A glycine lies on a helical face of the target, a DUF6221 family protein from Nonomuraea. Having no side chain, it leaves a low spot among the threonines and larger hydrophobic residues around it, with charged residues farther out. The binder is a helical miniprotein of 68 residues that meets this face with its third and fourth helices. All structures and binding effects described here are computed rather than measured, so they may be mistaken.

Target sequence: MSRLYDELSTREPGTATPSFDVQQARDMVAWLRTTLTGTQVLAERAEGGTVAWHIQASDHQFVDLASRLAGGSVMPVTYGGDQGAMMRRDAEHAVRHHPLHEYEIAKYHLSLLDQHAIQEEKIYRYDDGGGRGLVPFATCAYCDTGNPYEAPHMGYPCPTIRGLIHAHRDLPGFNPEWTEQ

Starting binder sequence: SPELERDREILREAIEIARELSEEVEEFFRRLLESGDETTIRANGRQAEAYMEEGDEILVEVFAEALR

Predicted complex (target, then binder):
Amino acid sequence: MSRLYDELSTREPGTATPSFDVQQARDMVAWLRTTLTGTQVLAERAEGGTVAWHIQASDHQFVDLASRLAGGSVMPVTYGGDQGAMMRRDAEHAVRHHPLHEYEIAKYHLSLLDQHAIQEEKIYRYDDGGGRGLVPFATCAYCDTGNPYEAPHMGYPCPTIRGLIHAHRDLPGFNPEWTEQ
Amino acid sequence: SPELERDREILREAIEIARELSEEVEEFFRRLLESGDETTIRANGRQAEAYMEEGDEILVEVFAEALR
Repeated sequence: MSRLYDELSTREPGTATPSFDVQQARDMVAWLRTTLTGTQVLAERAEGGTVAWHIQASDHQFVDLASRLAGGSVMPVTYGGDQGAMMRRDAEHAVRHHPLHEYEIAKYHLSLLDQHAIQEEKIYRYDDGGGRGLVPFATCAYCDTGNPYEAPHMGYPCPTIRGLIHAHRDLPGFNPEWTEQ
Repeated sequence: SPELERDREILREAIEIARELSEEVEEFFRRLLESGDETTIRANGRQAEAYMEEGDEILVEVFAEALR
């Protein structure tokens, strides 16, 4: 007992990778899940959301979008009369990001969020009061799969989740502190 | 702060909307309002506001699906 305690007392605190606050990691993941789910819900409700969009044939700088239904029918997505509702470059972007495409991307990102789940651990370091002890530490279940004595603990968010958070940083409810660490 | 109080008012409205549509979503917002920290309240308030602009049913559908 005494010798083990003395040995622990002489170790440098914080030898493991610093971690995000566990509650902040939970908030981040919950926000991201709601955001990605929102993408899927909106895609499902969008006009022609189960099929791809295309630009209706035109050589104008303004064009309309349509979707091709099962059976070959064409459903207008936009209608701008003689010239079309959208500038061509905007329409080209919208076609690339049509609802079915965005649904599937969000589905994949949700799968990454599930795979890179928060794993709560305790590590030995200085606490906020200057003492030493085991404190909560958030890691990524996928990225931190090794023996705690053999692998460095990477704090949450891992690079994968950090990339997902950054990519969605302009959406409602994003907390700028999540990317300024 | 005025911004936090605004987000709390949005969550109160979200509770009223959810009460008629989903008991699970209503409980989520109620618990958040009662015991959530400032950061969580602001994030969810801004998200809820964005979906309310799309429609009450959309707000509830998004949060219900996210809670599963």

Each trial changes the running best, which at first is the starting binder, and is compared with it.

The V62R variant is predicted to bind far less strongly. The binder's Val62, in helix 4, rests against the target's Gly38 and Val41. With arginine there, no reliable bound arrangement emerges. A long, charged side chain probably cannot fit where a compact hydrophobic one lies so close to the target's backbone. Valine stays.

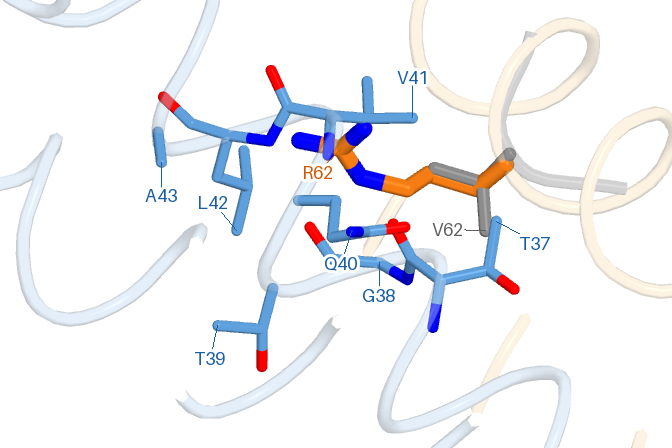
V62R laid onto the earlier pose beside target residues Thr37 to Ala43, with the old side chain gray, the new one orange and the target's residues blue. These views use one predicted model apiece and draw its polar contacts as dashes; only those that persist from model to model count as bonds in the text.

If E65H were made, predicted binding would be compromised. Glu65, a turn farther along the binder's helix 4, leans on the target's Thr37. The histidine variant cannot be placed with confidence, so there are no new contacts to explain the loss, and the change is dropped.

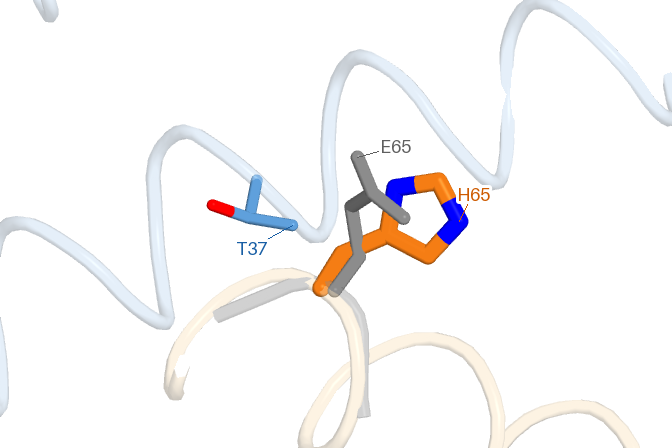
E65H beside the target's Thr37.

The E57D variant is modelled as associating with the target more readily than the running best. The binder's Glu57, in helix 4, only grazes the target's Arg45, whereas aspartate forms a salt bridge with it. The charge is the same, so the gain probably comes from geometry: a side chain shorter by one carbon has less freedom and may hold its carboxylate in a better place. E57D is carried forward.

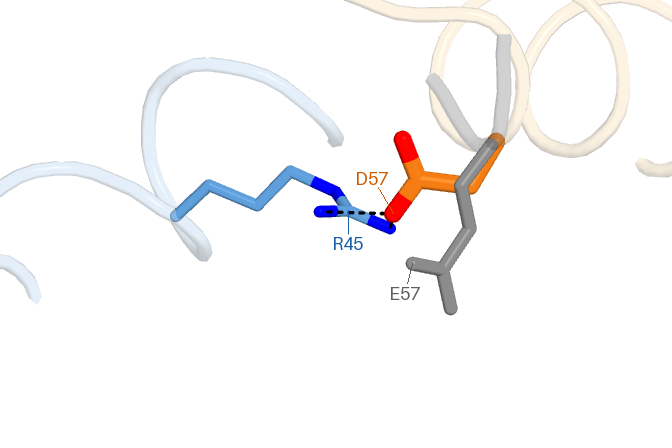
E57D beside the target's Arg45.

D57K+E65D on the target is a predicted impairment. In the binder's helix 4, Lys57 gives up the salt bridge to the target's Arg45 and finds no lasting partner. Asp65 only brushes the target's Thr37 and Val41, where glutamate sat against Thr37. The binder's Gln47 also loses a hydrogen bond to the backbone of the target's Trp31. Reversing the charge beside an arginine is a plausible cause, but the changes come together and cannot be weighed separately. Neither is kept.

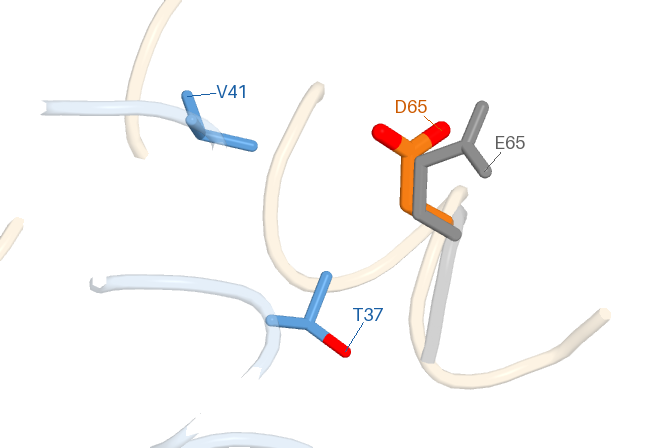
E65D, one change of the pair, beside the target's Thr37 and Val41.

The A43N variant is expected to bind more strongly. The binder's Ala43, in helix 3, sits against Gly173 in a target loop. Asparagine makes light contact with Gly173, Asn175 and Trp178, while the binder's Arg46 loses its own contact with Gly173. A small polar group may suit this partly polar surface, but these faint contacts do not clearly explain the gain. A43N joins the running best.

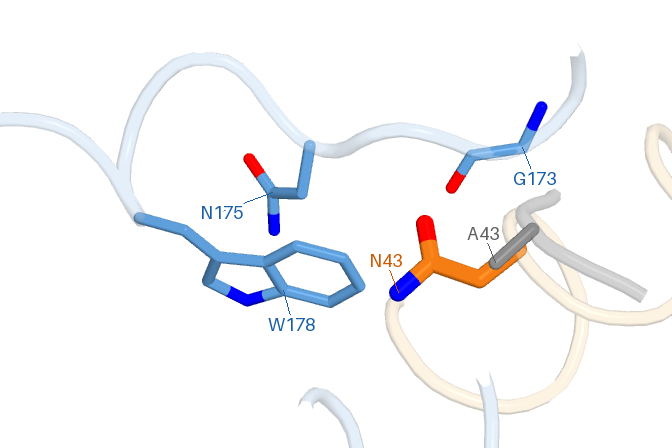
A43N among the target's Gly173, Asn175 and Trp178.

With T39V, modelled binding would be severely compromised. The binder's Thr39, in helix 3, just reaches the target's Asn175, and the valine variant yields no trustworthy complex. So light a contact does not account for so large a loss. Valine has nearly the shape of threonine but lacks its hydroxyl, which may help stabilize the start of the binder's helix. Threonine is retained.

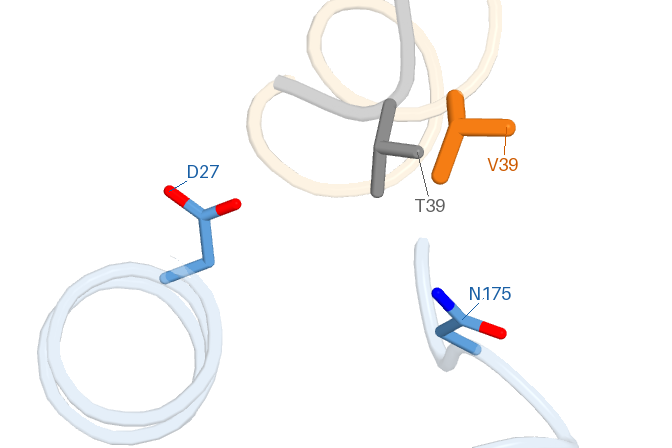
T39V laid onto the earlier pose, near the target's Asp27 and Asn175.

In the prediction, the E65R variant associates more readily than the running best. Like glutamate, arginine at this helix 4 position lies against the target's Thr37, but it also forms a salt bridge with the target's Glu44. Length and a dependable positive charge probably work together here, and histidine and aspartate, tried earlier, offer neither. E65R is carried forward.

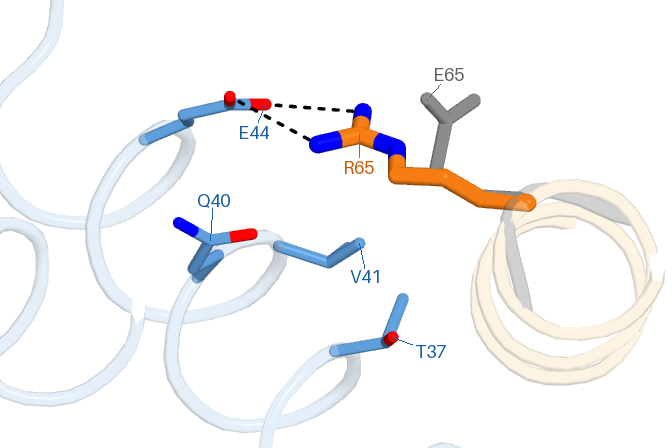
E65R with the target's Thr37, Gln40, Val41 and Glu44.

For Q47L, the computed result is an impairment. The binder's Gln47, in helix 3, presses against the target's Thr34 and hydrogen-bonds to Thr35 and the backbone of Trp31. Leucine makes nonpolar contact with Trp31 and Thr34 but cannot form those bonds. Hydrophobic contact apparently does not make up for leaving the target's polar groups without their partner. The change is discarded.

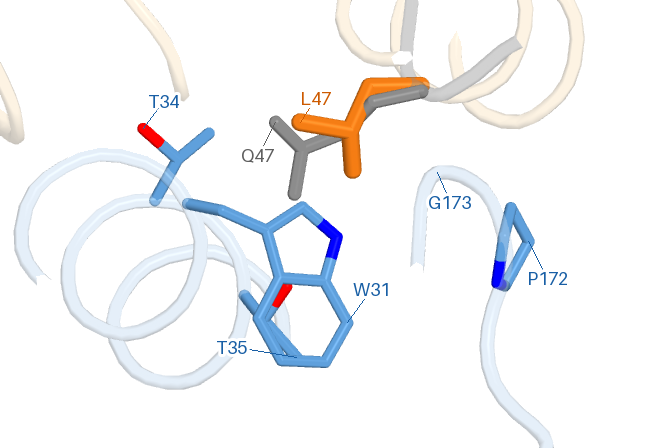
Q47L with the target's Trp31, Thr34, Thr35, Pro172 and Gly173.

The Q47N variant is predicted to bind less strongly. Asparagine keeps the amide on a shorter stem, and it hydrogen-bonds to the target's Thr34 instead of Trp31 and Thr35. Other contacts shift too. The binder's Asn43 moves from the target's Gly173 to Trp178, its Tyr51 bonds to the backbone of the target's Thr34, and its Val62 meets the target's Thr37. Together with the leucine result, this suggests that the position needs both an amide and the reach of glutamine. Gln47 stays.

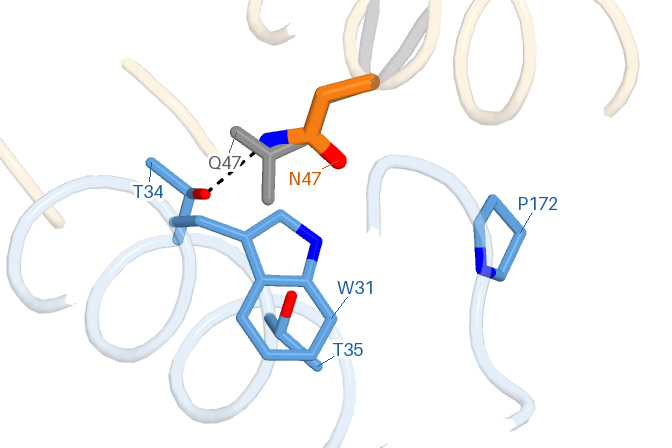
Q47N, with the old binder laid onto the new pose, near the target's Trp31, Thr34, Thr35 and Pro172.

Making Y51S would sharply compromise predicted binding. The binder's Tyr51, in helix 3, covers the target's Gly38, while serine keeps no consistent contact. The binder's Asn43 also comes away from the target's Gly173, and its Ile58 from the target's Leu42. A glycine exposes helix backbone that a broad ring can lie against, and serine is probably much too small to do that job. Tyrosine is kept.

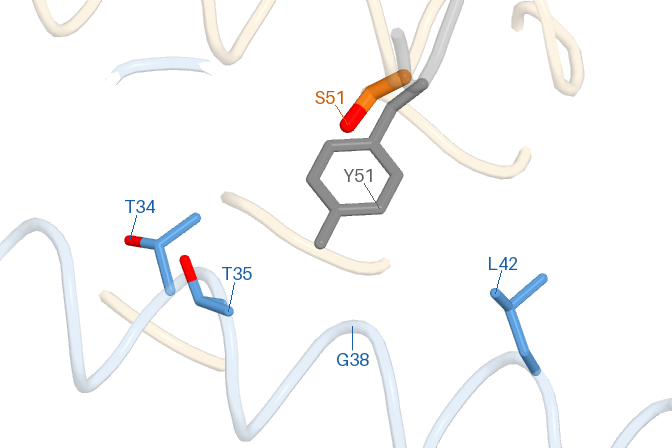
Y51S with the target's Thr34, Thr35, Gly38 and Leu42.

The R65K variant is modelled as associating about as readily as the running best. Lysine in the binder's helix 4 preserves the salt bridge with the target's Glu44, though it no longer lies against Thr37. This supports the inference that a positive charge able to reach Glu44 matters more than the particular side chain carrying it. With no gain, arginine remains.

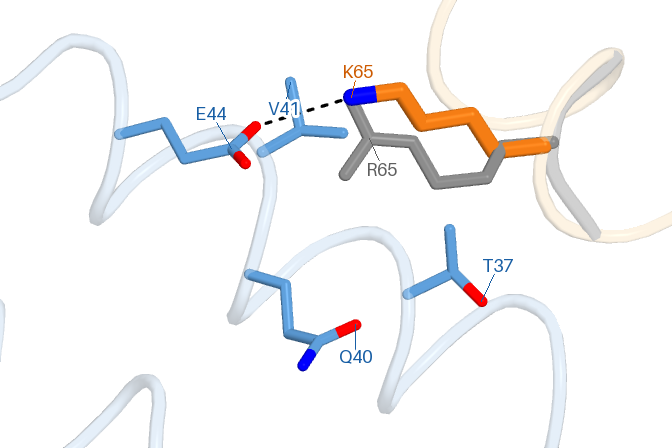
R65K with the target's Thr37, Gln40, Val41 and Glu44.

E27R on the target is a predicted wash. The binder's position 27 is in helix 2, and neither glutamate nor arginine there has a lasting contact with the target. Even a full charge reversal can apparently pass unnoticed away from the interface. The running best is unchanged.

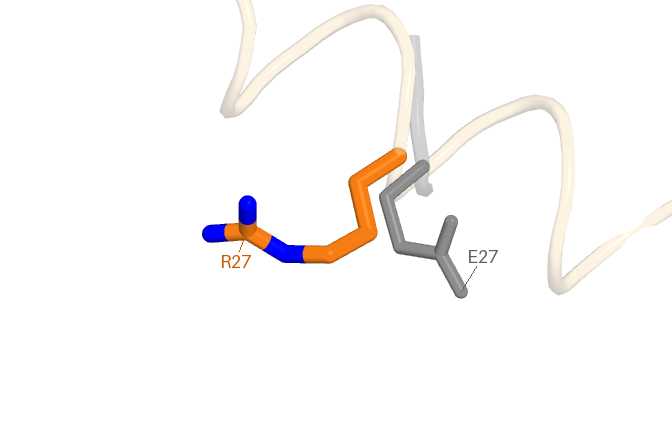
E27R, with no target residue close enough to be drawn.

The Q47I+Y51L variant is expected to bind much less strongly. Both changes are in the binder's helix 3. Ile47 sits against the target's Trp31 and Thr34 without the hydrogen bonds of glutamine, and Leu51 fails to hold the contact with Gly38. The binder's Arg46 and Val62 gain contacts with the target's Gly173 and Thr37, respectively, but these evidently do not compensate. The loss cannot be divided between the changes, although each echoes an earlier trial at its position. Both are dropped.

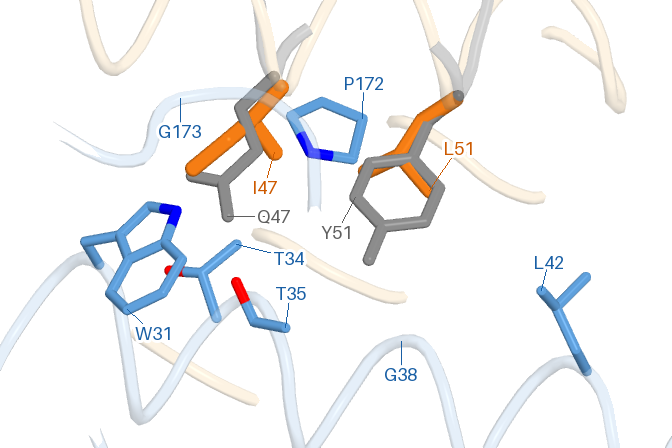
Q47I+Y51L with the target's Trp31, Thr34, Thr35, Gly38, Leu42, Pro172 and Gly173.

If Y51Q were made, computed binding would be greatly compromised. Glutamine is longer than serine, yet it too leaves the target's Gly38 without a steady partner. Again the binder's Asn43 and Ile58 lose touch with the target's Gly173 and Leu42, while its Val62 picks up the target's Thr34 and Thr37. Length and polarity seem to be no substitute for a broad, flat surface. Tyr51 stays.

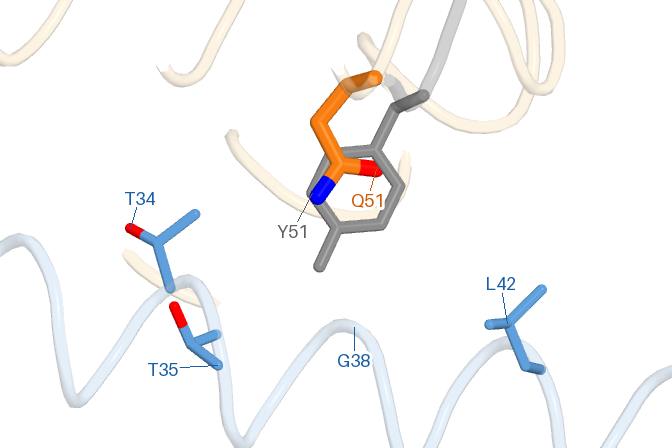
Y51Q with the target's Thr34, Thr35, Gly38 and Leu42.

The F28Y+D37N variant is predicted to associate more readily than the running best. In the binder's helix 2, Phe28 has no stable target contact, and tyrosine just grazes the target's Ala30. In the loop before helix 3, the binder's Asp37 lies close to the like-charged Asp27 of the target, while the neutral asparagine lightly touches the target's Gln23. The binder's Thr40 now settles against the target's Asp27, and its Asn43 against Trp178. Relief of repulsion is an appealing explanation, but neither change is tested alone. Both are carried forward.

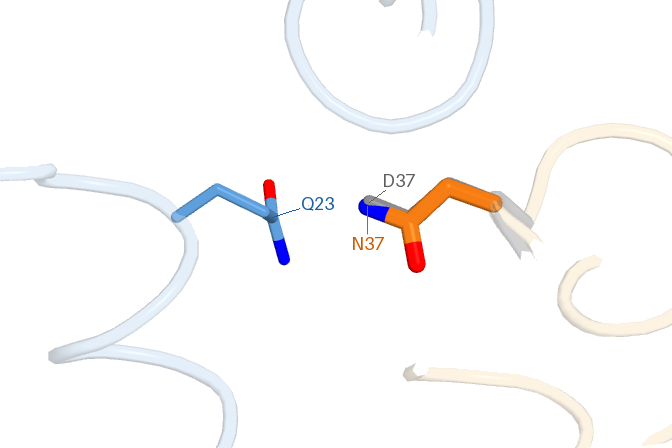
D37N, one change of the pair, near the target's Gln23, with the old binder laid onto the new pose.

For A50R+E61D, the prediction is a large impairment. Arg50, in the binder's helix 3, touches the target's Pro172 just as alanine does. Asp61, in helix 4, keeps glutamate's contact with the target's Val41 and its salt bridge to Arg45, and it even avoids the like charge of Glu44. However, the newly gained packing of the binder's Thr40 and Asn43 disappears. The contacts at the changed positions do not explain the loss. Arginine's bulk may nudge helix 3 out of place, but neither change can be singled out, and neither is kept.

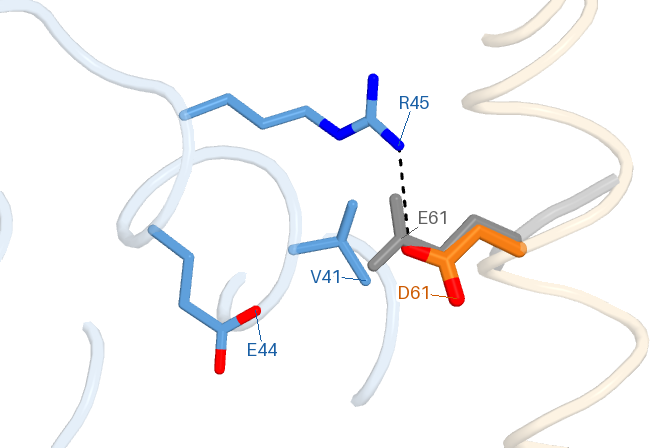
E61D, one change of the pair, with the target's Val41, Glu44 and Arg45.

The Y51F variant is expected to bind about as strongly. Phenylalanine in the binder's helix 3 covers the target's Gly38 as tyrosine does. Since serine, glutamine and leucine all lose that contact, the aromatic ring seems to be what counts, and the hydroxyl appears dispensable. The running best keeps tyrosine.

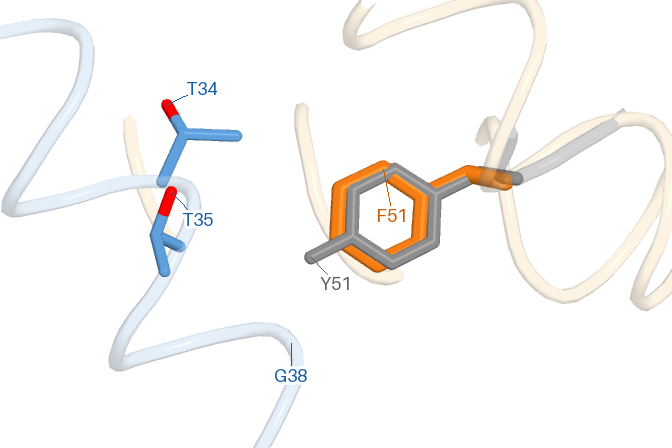
Y51F with the target's Thr34, Thr35 and Gly38.

The best design overall carries F28Y+D37N+A43N+E57D+E65R. It is predicted to bind far better than the starting binder, and its interface is modelled with confidence.

Final binder sequence: SPELERDREILREAIEIARELSEEVEEYFRRLLESGNETTIRNNGRQAEAYMEEGDDILVEVFARALR

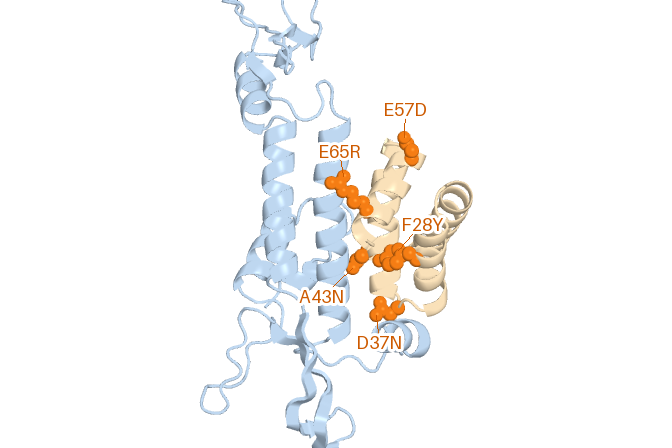
The whole final complex, with the target pale blue, the binder pale orange and the side chains that differ from the start shown as orange spheres.

For this target, the predictions favor a close fit around Gly38, supplied by an aromatic ring at binder position 51 and a compact valine at 62. They also favor glutamine at binder position 47, whose amide reaches the target's Thr35 and the backbone of Trp31. The binder's Ile58, Phe63 and Ala66 add packing along the same target helix, though they are not varied here.

Around this center, the predictions favor matched charges. Aspartate at binder position 57 joins Glu61 in pairing with the target's Arg45, and arginine or lysine at 65 reaches the target's Glu44. At the other end of the site, they favor the binder's Thr39, Thr40 bonded to the target's Asp27, and Asn43 against the target's Trp178. A neutral residue at binder position 37 is favored too, though it is tested only alongside Tyr28.

The changes to avoid, by these predictions, are a long charged side chain at binder position 62, loss of the ring at 51, a shorter or hydrophobic residue at 47, valine at 39 and histidine at 65. The pairs D57K+E65D and A50R+E61D are also disfavored.